How does an antibody grip a largely helical surface on which nonpolar side chains lie among carboxylates? Covering the nonpolar groups is generally favorable, but stripping water from the charges beside them is costly unless they find new partners. This site on the DUF222 domain-containing protein from Demequina poses that problem.

Target sequence: MGLERTHREVIRLRAEYRQEPRAGALRLAQQLSWYSMELALAKQYDKSEQAWAEAFDVARHVLDEGGPTQYERTELIRIGVGAARAMRMVGLEAEATAVVEETELQYAKLVATAEDPTMVLAIRGAILGVRAEACREHGDRAGEIDVLCESVLEMLAGSEASPQIIGSMLRDPLRHLHDLLTEDAAR

Starting antibody Fv: VH: QVQLVESGGGVVQPGRSLRLSCAASGFNFFLHSMHWVRQAPGKGLEWVAVILAAGNKTYSVDSVKGRFTISRDNSKNTLFLQMNSLRAEDTAVYYCAKQRSMRKKKYGLDVWGQGTTVTVSS VL: QSVLTQPPSVSAAPGQKVTISCSGSSSNIGSNGASWYQQLPGTAPKLLIYDNDERASGIPDRFSGSKSGTSTTLGITGLQTGDEADYYCGTWDSSLNAGVFGGGTKLTVL

Structure prediction before any mutation:
């Protein structure tokens, strides 16, 4: 169901992109990212890699031509976070790390221009979440704790602007951090 | 378009150092393993080194270990080869090359630069 | 001596077919995708074949690749004088943790 439907949507969005590249770039990149994930889950690794490459190539049009809006940059960062997770799942660890580093460069640019601190913190949490997952998968428990602490502290520092929204974002990182610290202490 | 341009070659005496650069454009440099391959005058291709996408892992041919260091700056789309303690046998055209697949088991170098010439001569 | 073994030269007439062999081991061609490169005189190498039998973008179908065990073969049909070049096989060697190339094969079109 999902893989065939997602592929048809990629074909449709690719046609729109060809006609108006800048206007169609973000939607096509988003759909290719989703399609790449489905291909990886179906163990079609070569096609998944090709879809990632196309997604990132299309995304360059958003970054190069007139620069992205804050919304567009936020969505490009979300694409990068998703790609890093998928790449790690299929053993592309160096590539996943490089993608996370690129998303951090884009995050720095978002921070420099952002007017909505809640959006900035949500995106930072997503990036730090992927970094924490990488630490866990490598058995780096101390690194995982450090990254989760950084995430919580940044969210707490920003909570005055949007306390309800940021409080809800804290729930899962705090629970995970608590579990790690109580497990580490029992060792 | 997709392009790799090497620079930094020249004529140097044995024991000296050179740093080669490779400027990449037209593709997402940060996603790809990057290679240096050399070709001595009248000889075949010799693989020299690779650096993975994040720059956290490198491999090199034994004859250059301890002397050559491959590195990259993904924010500037640039690959480097620091060559120390140069010897006459290092005389070659040095190419940078892009790995097509993210997977090293699916080896293939799909884009090459024009090369830069290093001559080590007393 | 090259890790991968190629004949030093081959020749054939225009319009004919030629094959170029490349012999390796279980740690390289046996385990990893093989590739073929064309180097015209005075130019950088160009990828012809990757992953054993996939043609690179823009490469005509008269170029083909195959793999059998620890060996790979480049096939060229309909030979043209412009095919006169050096041809290299290459792959990753998992025991050396290195890229490896064959010694090259000079193709002469007579």
């Amino acid at each position: 169901m999902g893989l065939e439907r997602t592929h048809r949507e990629v074909i449709r969005l690719r046609a729109e992109y060809r006609q108006e590249p800048r206007a169609g770039a973000l939607r096509l990149a988003q759909q290719l990212s989703w399609y790449s994930m489905e291909l990886a889950l179906a163990k079609q690794y070569d096609k998944s890699e090709q879809a990632w490459a196309e997604a990132f190539d299309v995304a360059r049009h958003v970054l190069d031509e007139g620069g992205p809006t804050q919304y567009e940059r936020t969505e490009l960062i979300r694409i990068g976070v998703g790609a890093a997770r998928a790449m790690r799942m299929v053993g592309l660890e160096a590539e996943a790390t490089a993608v996370v580093e690129e998303t951090e460069l884009q995050y720095a640019k978002l921070v420099a221009t952002a007017e909505d601190p809640t959006m900035v913190l949500a995106i930072r949490g997503a990036i730090l979440g992927v970094r924490a997952e990488a630490c866990r998968e490598h058995g780096d428990r101390a690194g995982e704790i450090d990254v989760l602490c950084e995430s919580v502290l940044e969210m707490l520092a920003g909570s005055e602007a949007s306390p309800q929204i940021i409080g809800s974002m804290l729930r899962d990182p705090l629970r995970h951090l608590h579990d790690l610290l109580t497990e580490d202490a029992a060792r | 378009q997709v392009q790799l341009v090497e620079s930094g070659g020249g004529v140097v005496q044995p024991g000296r150092s050179l740093r080669l650069s490779c400027a990449a454009s037209g593709f997402n440099f940060f996603l790809h393993s990057m290679h240096w391959v050399r070709q001595a005058p009248g000889k075949g291709l010799e693989w020299v080194a690779v650096i993975l996408a994040a720059g956290n892992k490198t491999y090199s041919v034994d004859s250059v270990k301890g002397r050559f260091t491959i590195s990259r700056d993904n924010s500037k789309n640039t690959l480097f080869l620091q060559m120390n303690s140069l010897r006459a046998e290092d005389t070659a055209v040095y190419y940078c090359a892009k790995q097509r697949s993210m997977r090293k088991k699916k080896y293939g170098l799909d884009v090459w630069g024009q090369g830069t010439t290093v001559t080590v001569s007393s | 001596q090259s890790v991968l073994t190629q004949p030093p030269s081959v020749s054939a007439a225009p319009g004919q077919k030629v094959t170029i062999s490349c012999s390796g081991s279980s740690s390289n061609i046996g385990s990893n995708g093989a590739s073929w490169y064309q180097q015209l005189p005075g130019t950088a190498p160009k990828l012809l074949i990757y992953d054993n039998d996939e043609r690179a973008s823009g490469i005509p179908d008269r170029f083909s690749g195959s793999k059998s065990g620890t060996s790979t073969t480049l096939g060229i049909t309909g030979l043209q004088t412009g095919d006169e070049a050096d041809y290299y096989c290459g792959t990753w060697d998992s025991s050396l943790n290195a890229g490896v190339f064959g010694g090259g094969t000079k193709l002469t079109v007579l």

All structures and binding outcomes here are predictions, with no measured affinities behind them. Numbering runs sequentially along each chain and follows no antibody scheme. Antibody residues are marked VH or VL, and each mutant is compared with the parent, the best design up to that point.

## Mutant 1: VH p.Asn28Glu

VH Asn28, in CDR-H1, rests against target Phe56 and Arg60 and hydrogen-bonds to Asp57 and the Phe56 backbone. What happens when it becomes glutamate?

Result: Predicted affinity falls sharply. The antibody cannot be placed reliably, so its new contacts are unknown. Repulsion from target Asp57 is a plausible cause.

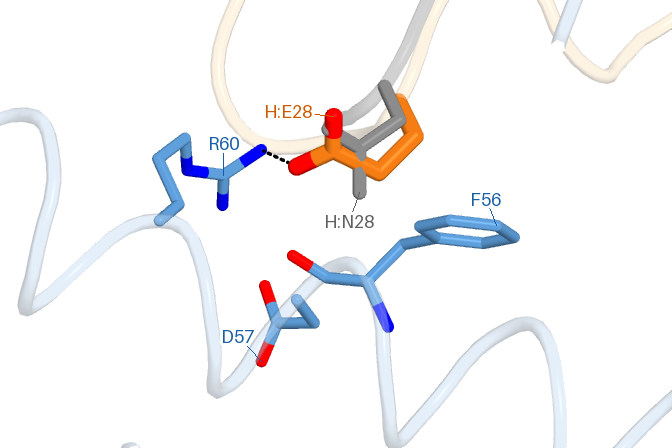
VH p.Asn28Glu, with the old side chain in gray, the new one in orange, and target Phe56, Asp57 and Arg60 in blue. Throughout, dashed lines are the polar contacts of just the one model drawn; the text goes by what most predictions agree on, which may be fewer bonds.

## Mutant 2: VH p.Asn28Asp

Aspartate has nearly the shape of asparagine but carries a negative charge. How does it fare in place of VH Asn28, against target Phe56, Asp57 and Arg60?

Result: The calculation strongly disfavors it, and again yields no trustworthy binding geometry. Since size hardly changes, the likely trouble is an acid replacing a hydrogen-bond donor beside target Asp57.

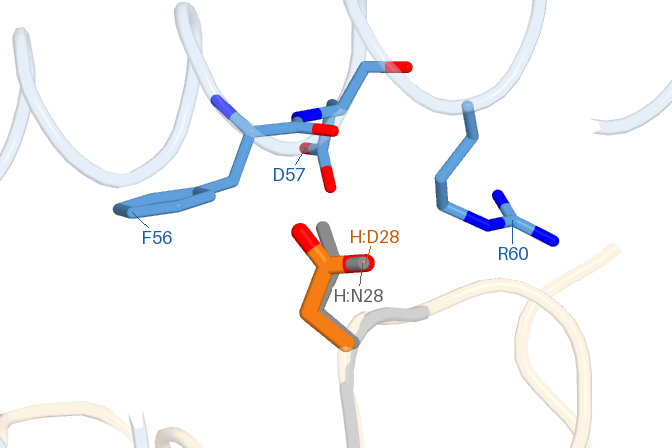
VH p.Asn28Asp, laid onto the parent's pose, with target Phe56, Asp57 and Arg60.

## Mutant 3: VH p.Asn28Thr

Threonine offers a hydroxyl and a methyl group where the VH Asn28 amide meets target Phe56, Asp57 and Arg60. What does this exchange do?

Result: The mutant is predicted to bind more tightly and becomes the parent. VH Thr28 leaves target Arg60 but stays against Phe56, and it hydrogen-bonds with both the side chain and backbone of Asp57. A compact, neutral polar residue seems to suit this spot. Elsewhere, VH Arg103 gains a salt bridge to target Glu49 as the VH Met102 backbone loses its hydrogen bond there, so the benefit may not be purely local.

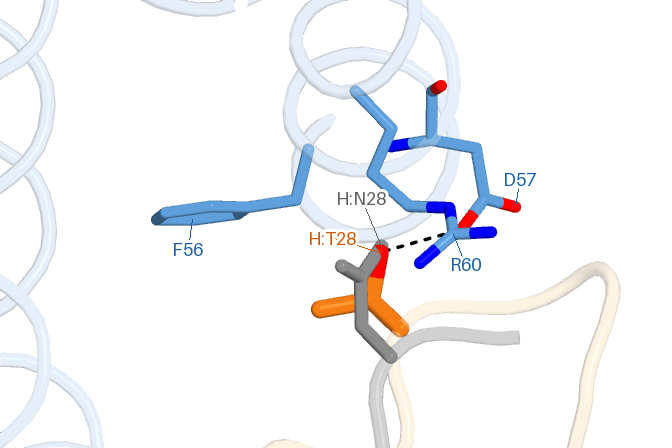
VH p.Asn28Thr beside target Phe56, Asp57 and Arg60.

## Mutant 4: VH p.Phe30Glu

The ring of VH Phe30, in CDR-H1, lies against target Phe56, Ala98, Val99 and Glu102. What follows if glutamate takes its place?

Result: This mutant underperforms in silico by a wide margin. With no dependable model of the complex, the reason is an inference: a carboxylate probably cannot replace the ring's nonpolar packing, and target Glu102 may repel it.

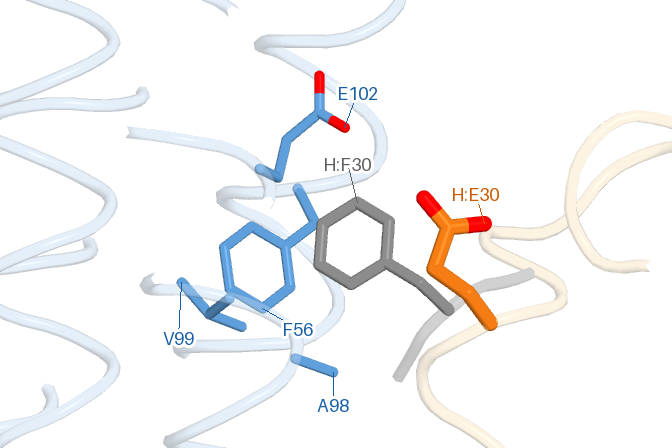
VH p.Phe30Glu with target Phe56, Ala98, Val99 and Glu102.

## Mutant 5: VH p.Met102Ala

VH Met102 reaches from CDR-H3 to target Met87, Leu92 and Glu95. What is the effect of shortening it to alanine?

Result: Binding is predicted to be much weaker. VH Ala102 touches target Glu95 and makes a backbone hydrogen bond to Glu49, but reaches neither Met87 nor Leu92. Neighboring VH Arg103 gains a salt bridge to target Asp46 and loses its hydrogen bond to Val90. The lost nonpolar contact is the likeliest cost.

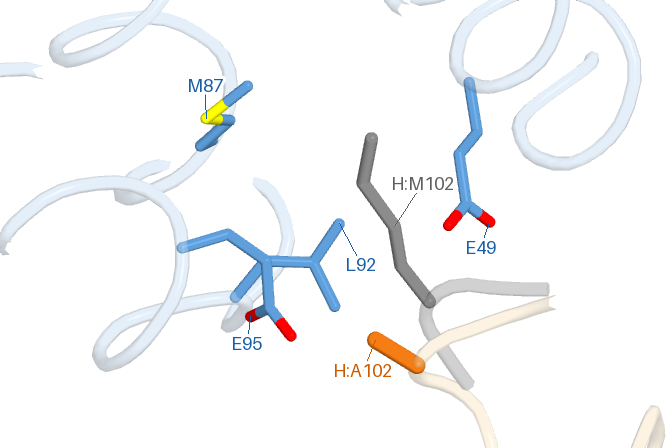
VH p.Met102Ala with target Glu49, Met87, Leu92 and Glu95.

## Mutant 6: VH p.Leu52Glu

In CDR-H2, VH Leu52 touches target Ala94. How does glutamate compare?

Result: Predicted affinity rises, and the substitution is carried forward alongside VH Thr28. VH Glu52 touches the same alanine, so the contacts do not explain the gain.

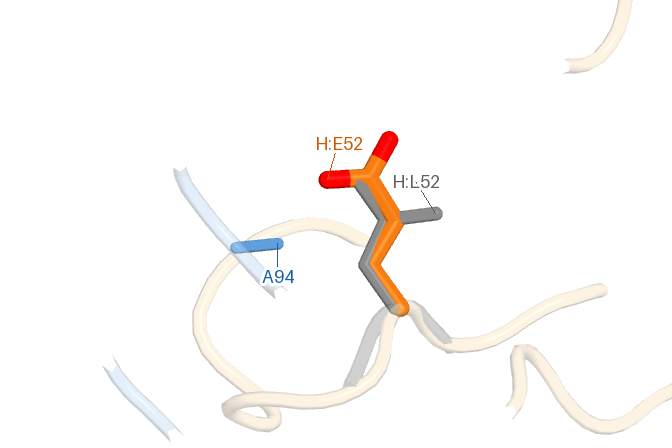
VH p.Leu52Glu next to target Ala94.

## Mutant 7: VH p.Arg103Val

VH Arg103, in CDR-H3, forms a salt bridge with target Glu49, hydrogen-bonds to the Val90 backbone and leans on Leu92. What does a small, branched valine do here?

Result: The substitution is computed to be unfavorable. Valine only grazes target Leu92, and the loss of both polar interactions probably accounts for the decline.

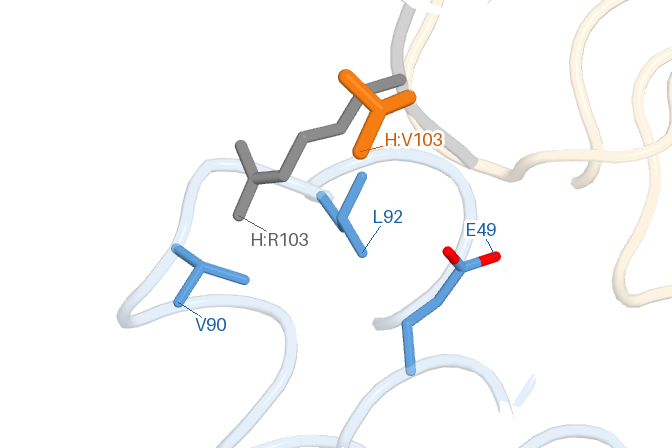
VH p.Arg103Val with target Glu49, Val90 and Leu92.

## Mutant 8: VH p.Gly26Tyr

In the parent, the backbone of VH Gly26 in CDR-H1 hydrogen-bonds to target Arg60. What comes of introducing tyrosine?

Result: Predicted affinity is essentially unchanged, and the parent stays. A glancing contact with target Arg60 replaces the hydrogen bond, suggesting that neither matters much or that the two offset each other.

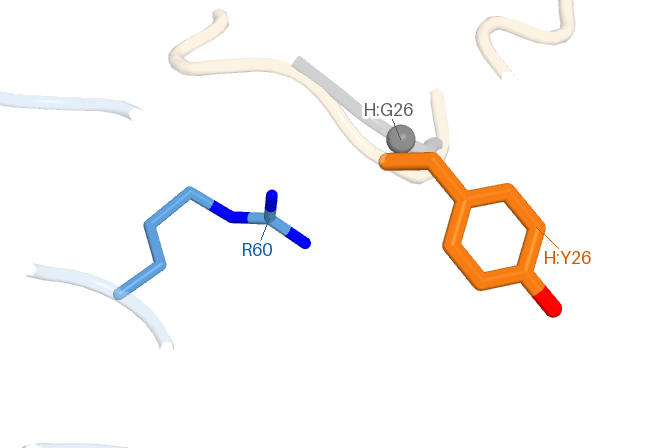
VH p.Gly26Tyr near target Arg60.

## Mutant 9: VH p.Met102Asn

VH Met102 now sits against target Glu49, Met87, Leu92 and Glu95. How does a polar asparagine fare among these mixed neighbors?

Result: It is disfavored by the calculation. VH Asn102 hydrogen-bonds to target Glu95 and, through its backbone, to Glu49, but loses Met87 and Leu92. Some CDR-H2 contacts with target Ala94 and Thr97 also disappear. The new bonds apparently do not repay the lost packing.

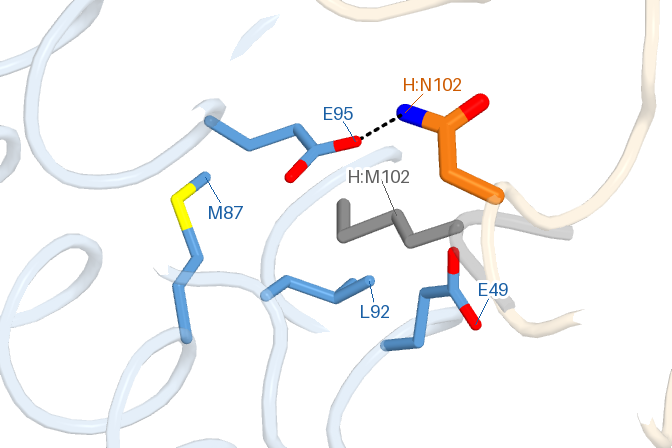
VH p.Met102Asn with target Glu49, Met87, Leu92 and Glu95.

## Mutant 10: VH p.Phe30Lys

VH Phe30 contacts the acidic target Glu102 as well as Phe56, Ala98 and Val99. What if it becomes a positively charged lysine?

Result: Predicted affinity drops steeply, and no reliable placement of the antibody emerges. Both charges fare poorly here, which points to loss of the ring as the shared cause.

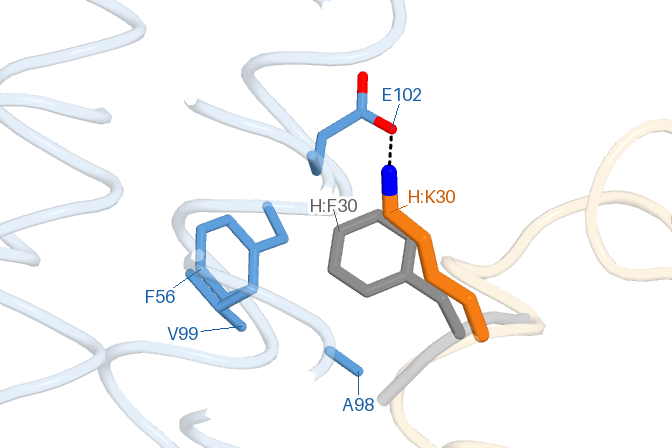
VH p.Phe30Lys with target Phe56, Ala98, Val99 and Glu102.

## Mutant 11: VH p.Lys106Glu

VH Lys106, in CDR-H3, rests against target Asp46. What does reversing its charge do?

Result: Mutant and parent perform about equally in silico, so lysine is kept. VH Glu106 sits close to the like charge of target Asp46 without evident penalty, perhaps because water screens the pair.

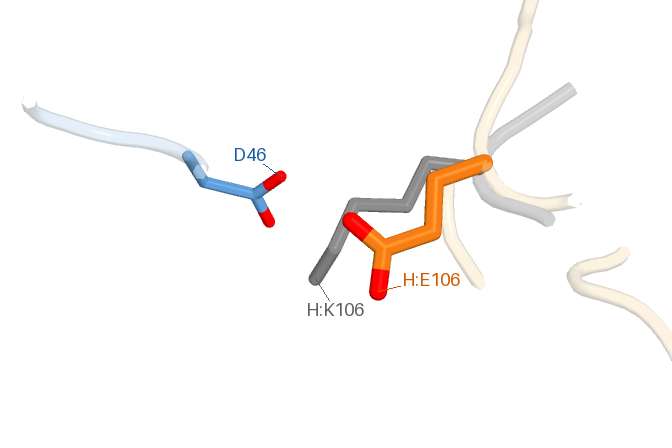
VH p.Lys106Glu beside target Asp46.

## Mutant 12: VH p.Ala54Asp

VH Ala54, in CDR-H2, touches target Ala94 and Thr97. How does aspartate fare against this stretch of helix?

Result: The mutant outperforms the parent in silico and replaces it. VH Asp54 keeps both contacts and also reaches target Ala98. Fuller packing may help, although alanine makes that contact in the starting design too, and no charged partner explains a preference for an acid.

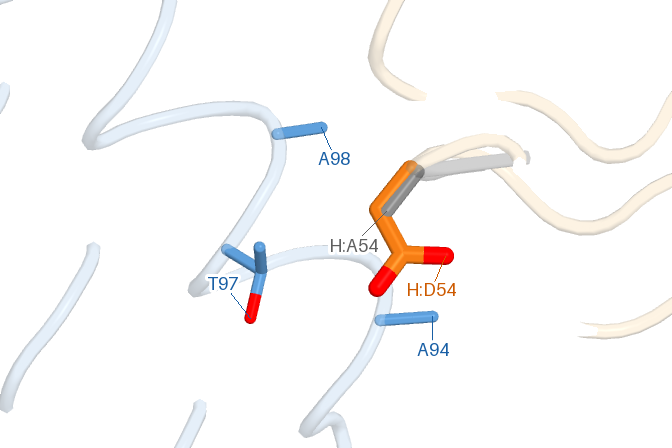
VH p.Ala54Asp with target Ala94, Thr97 and Ala98.

## Mutant 13: VH p.Met102Ile

VH Met102 contacts target Glu49, Met87, Leu92 and Glu95, and its backbone once more hydrogen-bonds to Glu49. What happens with isoleucine, which is also nonpolar but branched?

Result: The mutant is predicted to bind more weakly. VH Ile102 retains target Glu49, Leu92 and Glu95 as neighbors but loses Met87 and the hydrogen bond. New contacts from VH Leu31 to target Ala53 and Met87 evidently do not compensate. Methionine's reach and flexibility appear to matter.

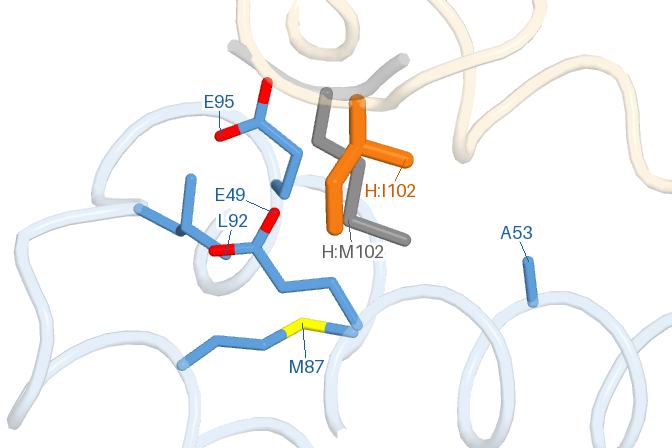
VH p.Met102Ile with target Glu49, Ala53, Met87, Leu92 and Glu95.

## Mutant 14: VH p.Phe30Val

VH Phe30 spans target Phe56, Ala98, Val99 and Glu102. How does valine, a smaller hydrophobic residue, compare?

Result: The substitution is computed to be highly unfavorable. Valine merely brushes target Ala98 and Glu102 and misses Phe56 and Val99, while VH Ser101 loses its hydrogen bond to target Glu49. Nonpolar character without the ring's size seems insufficient.

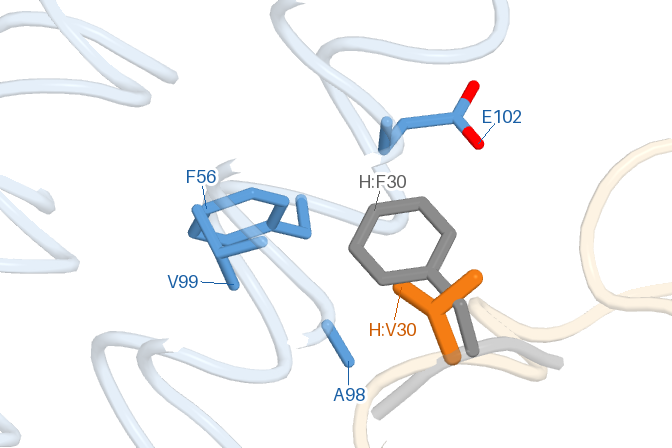
VH p.Phe30Val with target Phe56, Ala98, Val99 and Glu102.

## What the predictions favor

The best design is mutant 12, which combines VH p.Asn28Thr, p.Leu52Glu and p.Ala54Asp. It is predicted to bind far more tightly than the starting antibody, and its interface is modelled with confidence.

Final sequence: VH: QVQLVESGGGVVQPGRSLRLSCAASGFTFFLHSMHWVRQAPGKGLEWVAVIEADGNKTYSVDSVKGRFTISRDNSKNTLFLQMNSLRAEDTAVYYCAKQRSMRKKKYGLDVWGQGTTVTVSS VL: QSVLTQPPSVSAAPGQKVTISCSGSSSNIGSNGASWYQQLPGTAPKLLIYDNDERASGIPDRFSGSKSGTSTTLGITGLQTGDEADYYCGTWDSSLNAGVFGGGTKLTVL

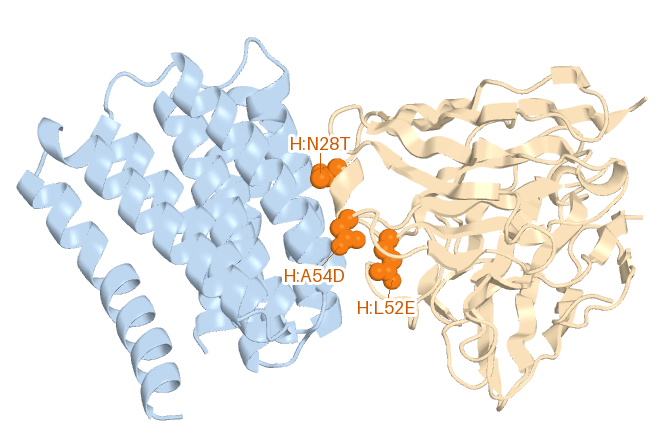
The final complex, with the target in pale blue, the antibody in pale orange, and side chains that differ from the start as orange spheres.

The predictions favor an interface carried by VH and built on two nonpolar anchors. One is the aromatic ring of VH Phe30, against target Phe56, Ala98 and Val99. The other is the long, unbranched VH Met102, reaching target Met87 and Leu92. Around them, the calculation prefers a small, neutral hydrogen-bonding residue, VH Thr28, at target Asp57, and VH Arg103 linking target Glu49 with the Val90 backbone. It also favors VH Glu52 and VH Asp54 near target Ala94, for reasons the contacts leave largely open. VH positions 26 and 106 each tolerate the one substitution tried.

The predictions argue against acids at VH position 28, charged or small residues at VH position 30, and shorter side chains at VH positions 102 and 103. The site's overall acidity is a poor guide by itself, since an added carboxylate raises, lowers or preserves predicted affinity depending on where it sits.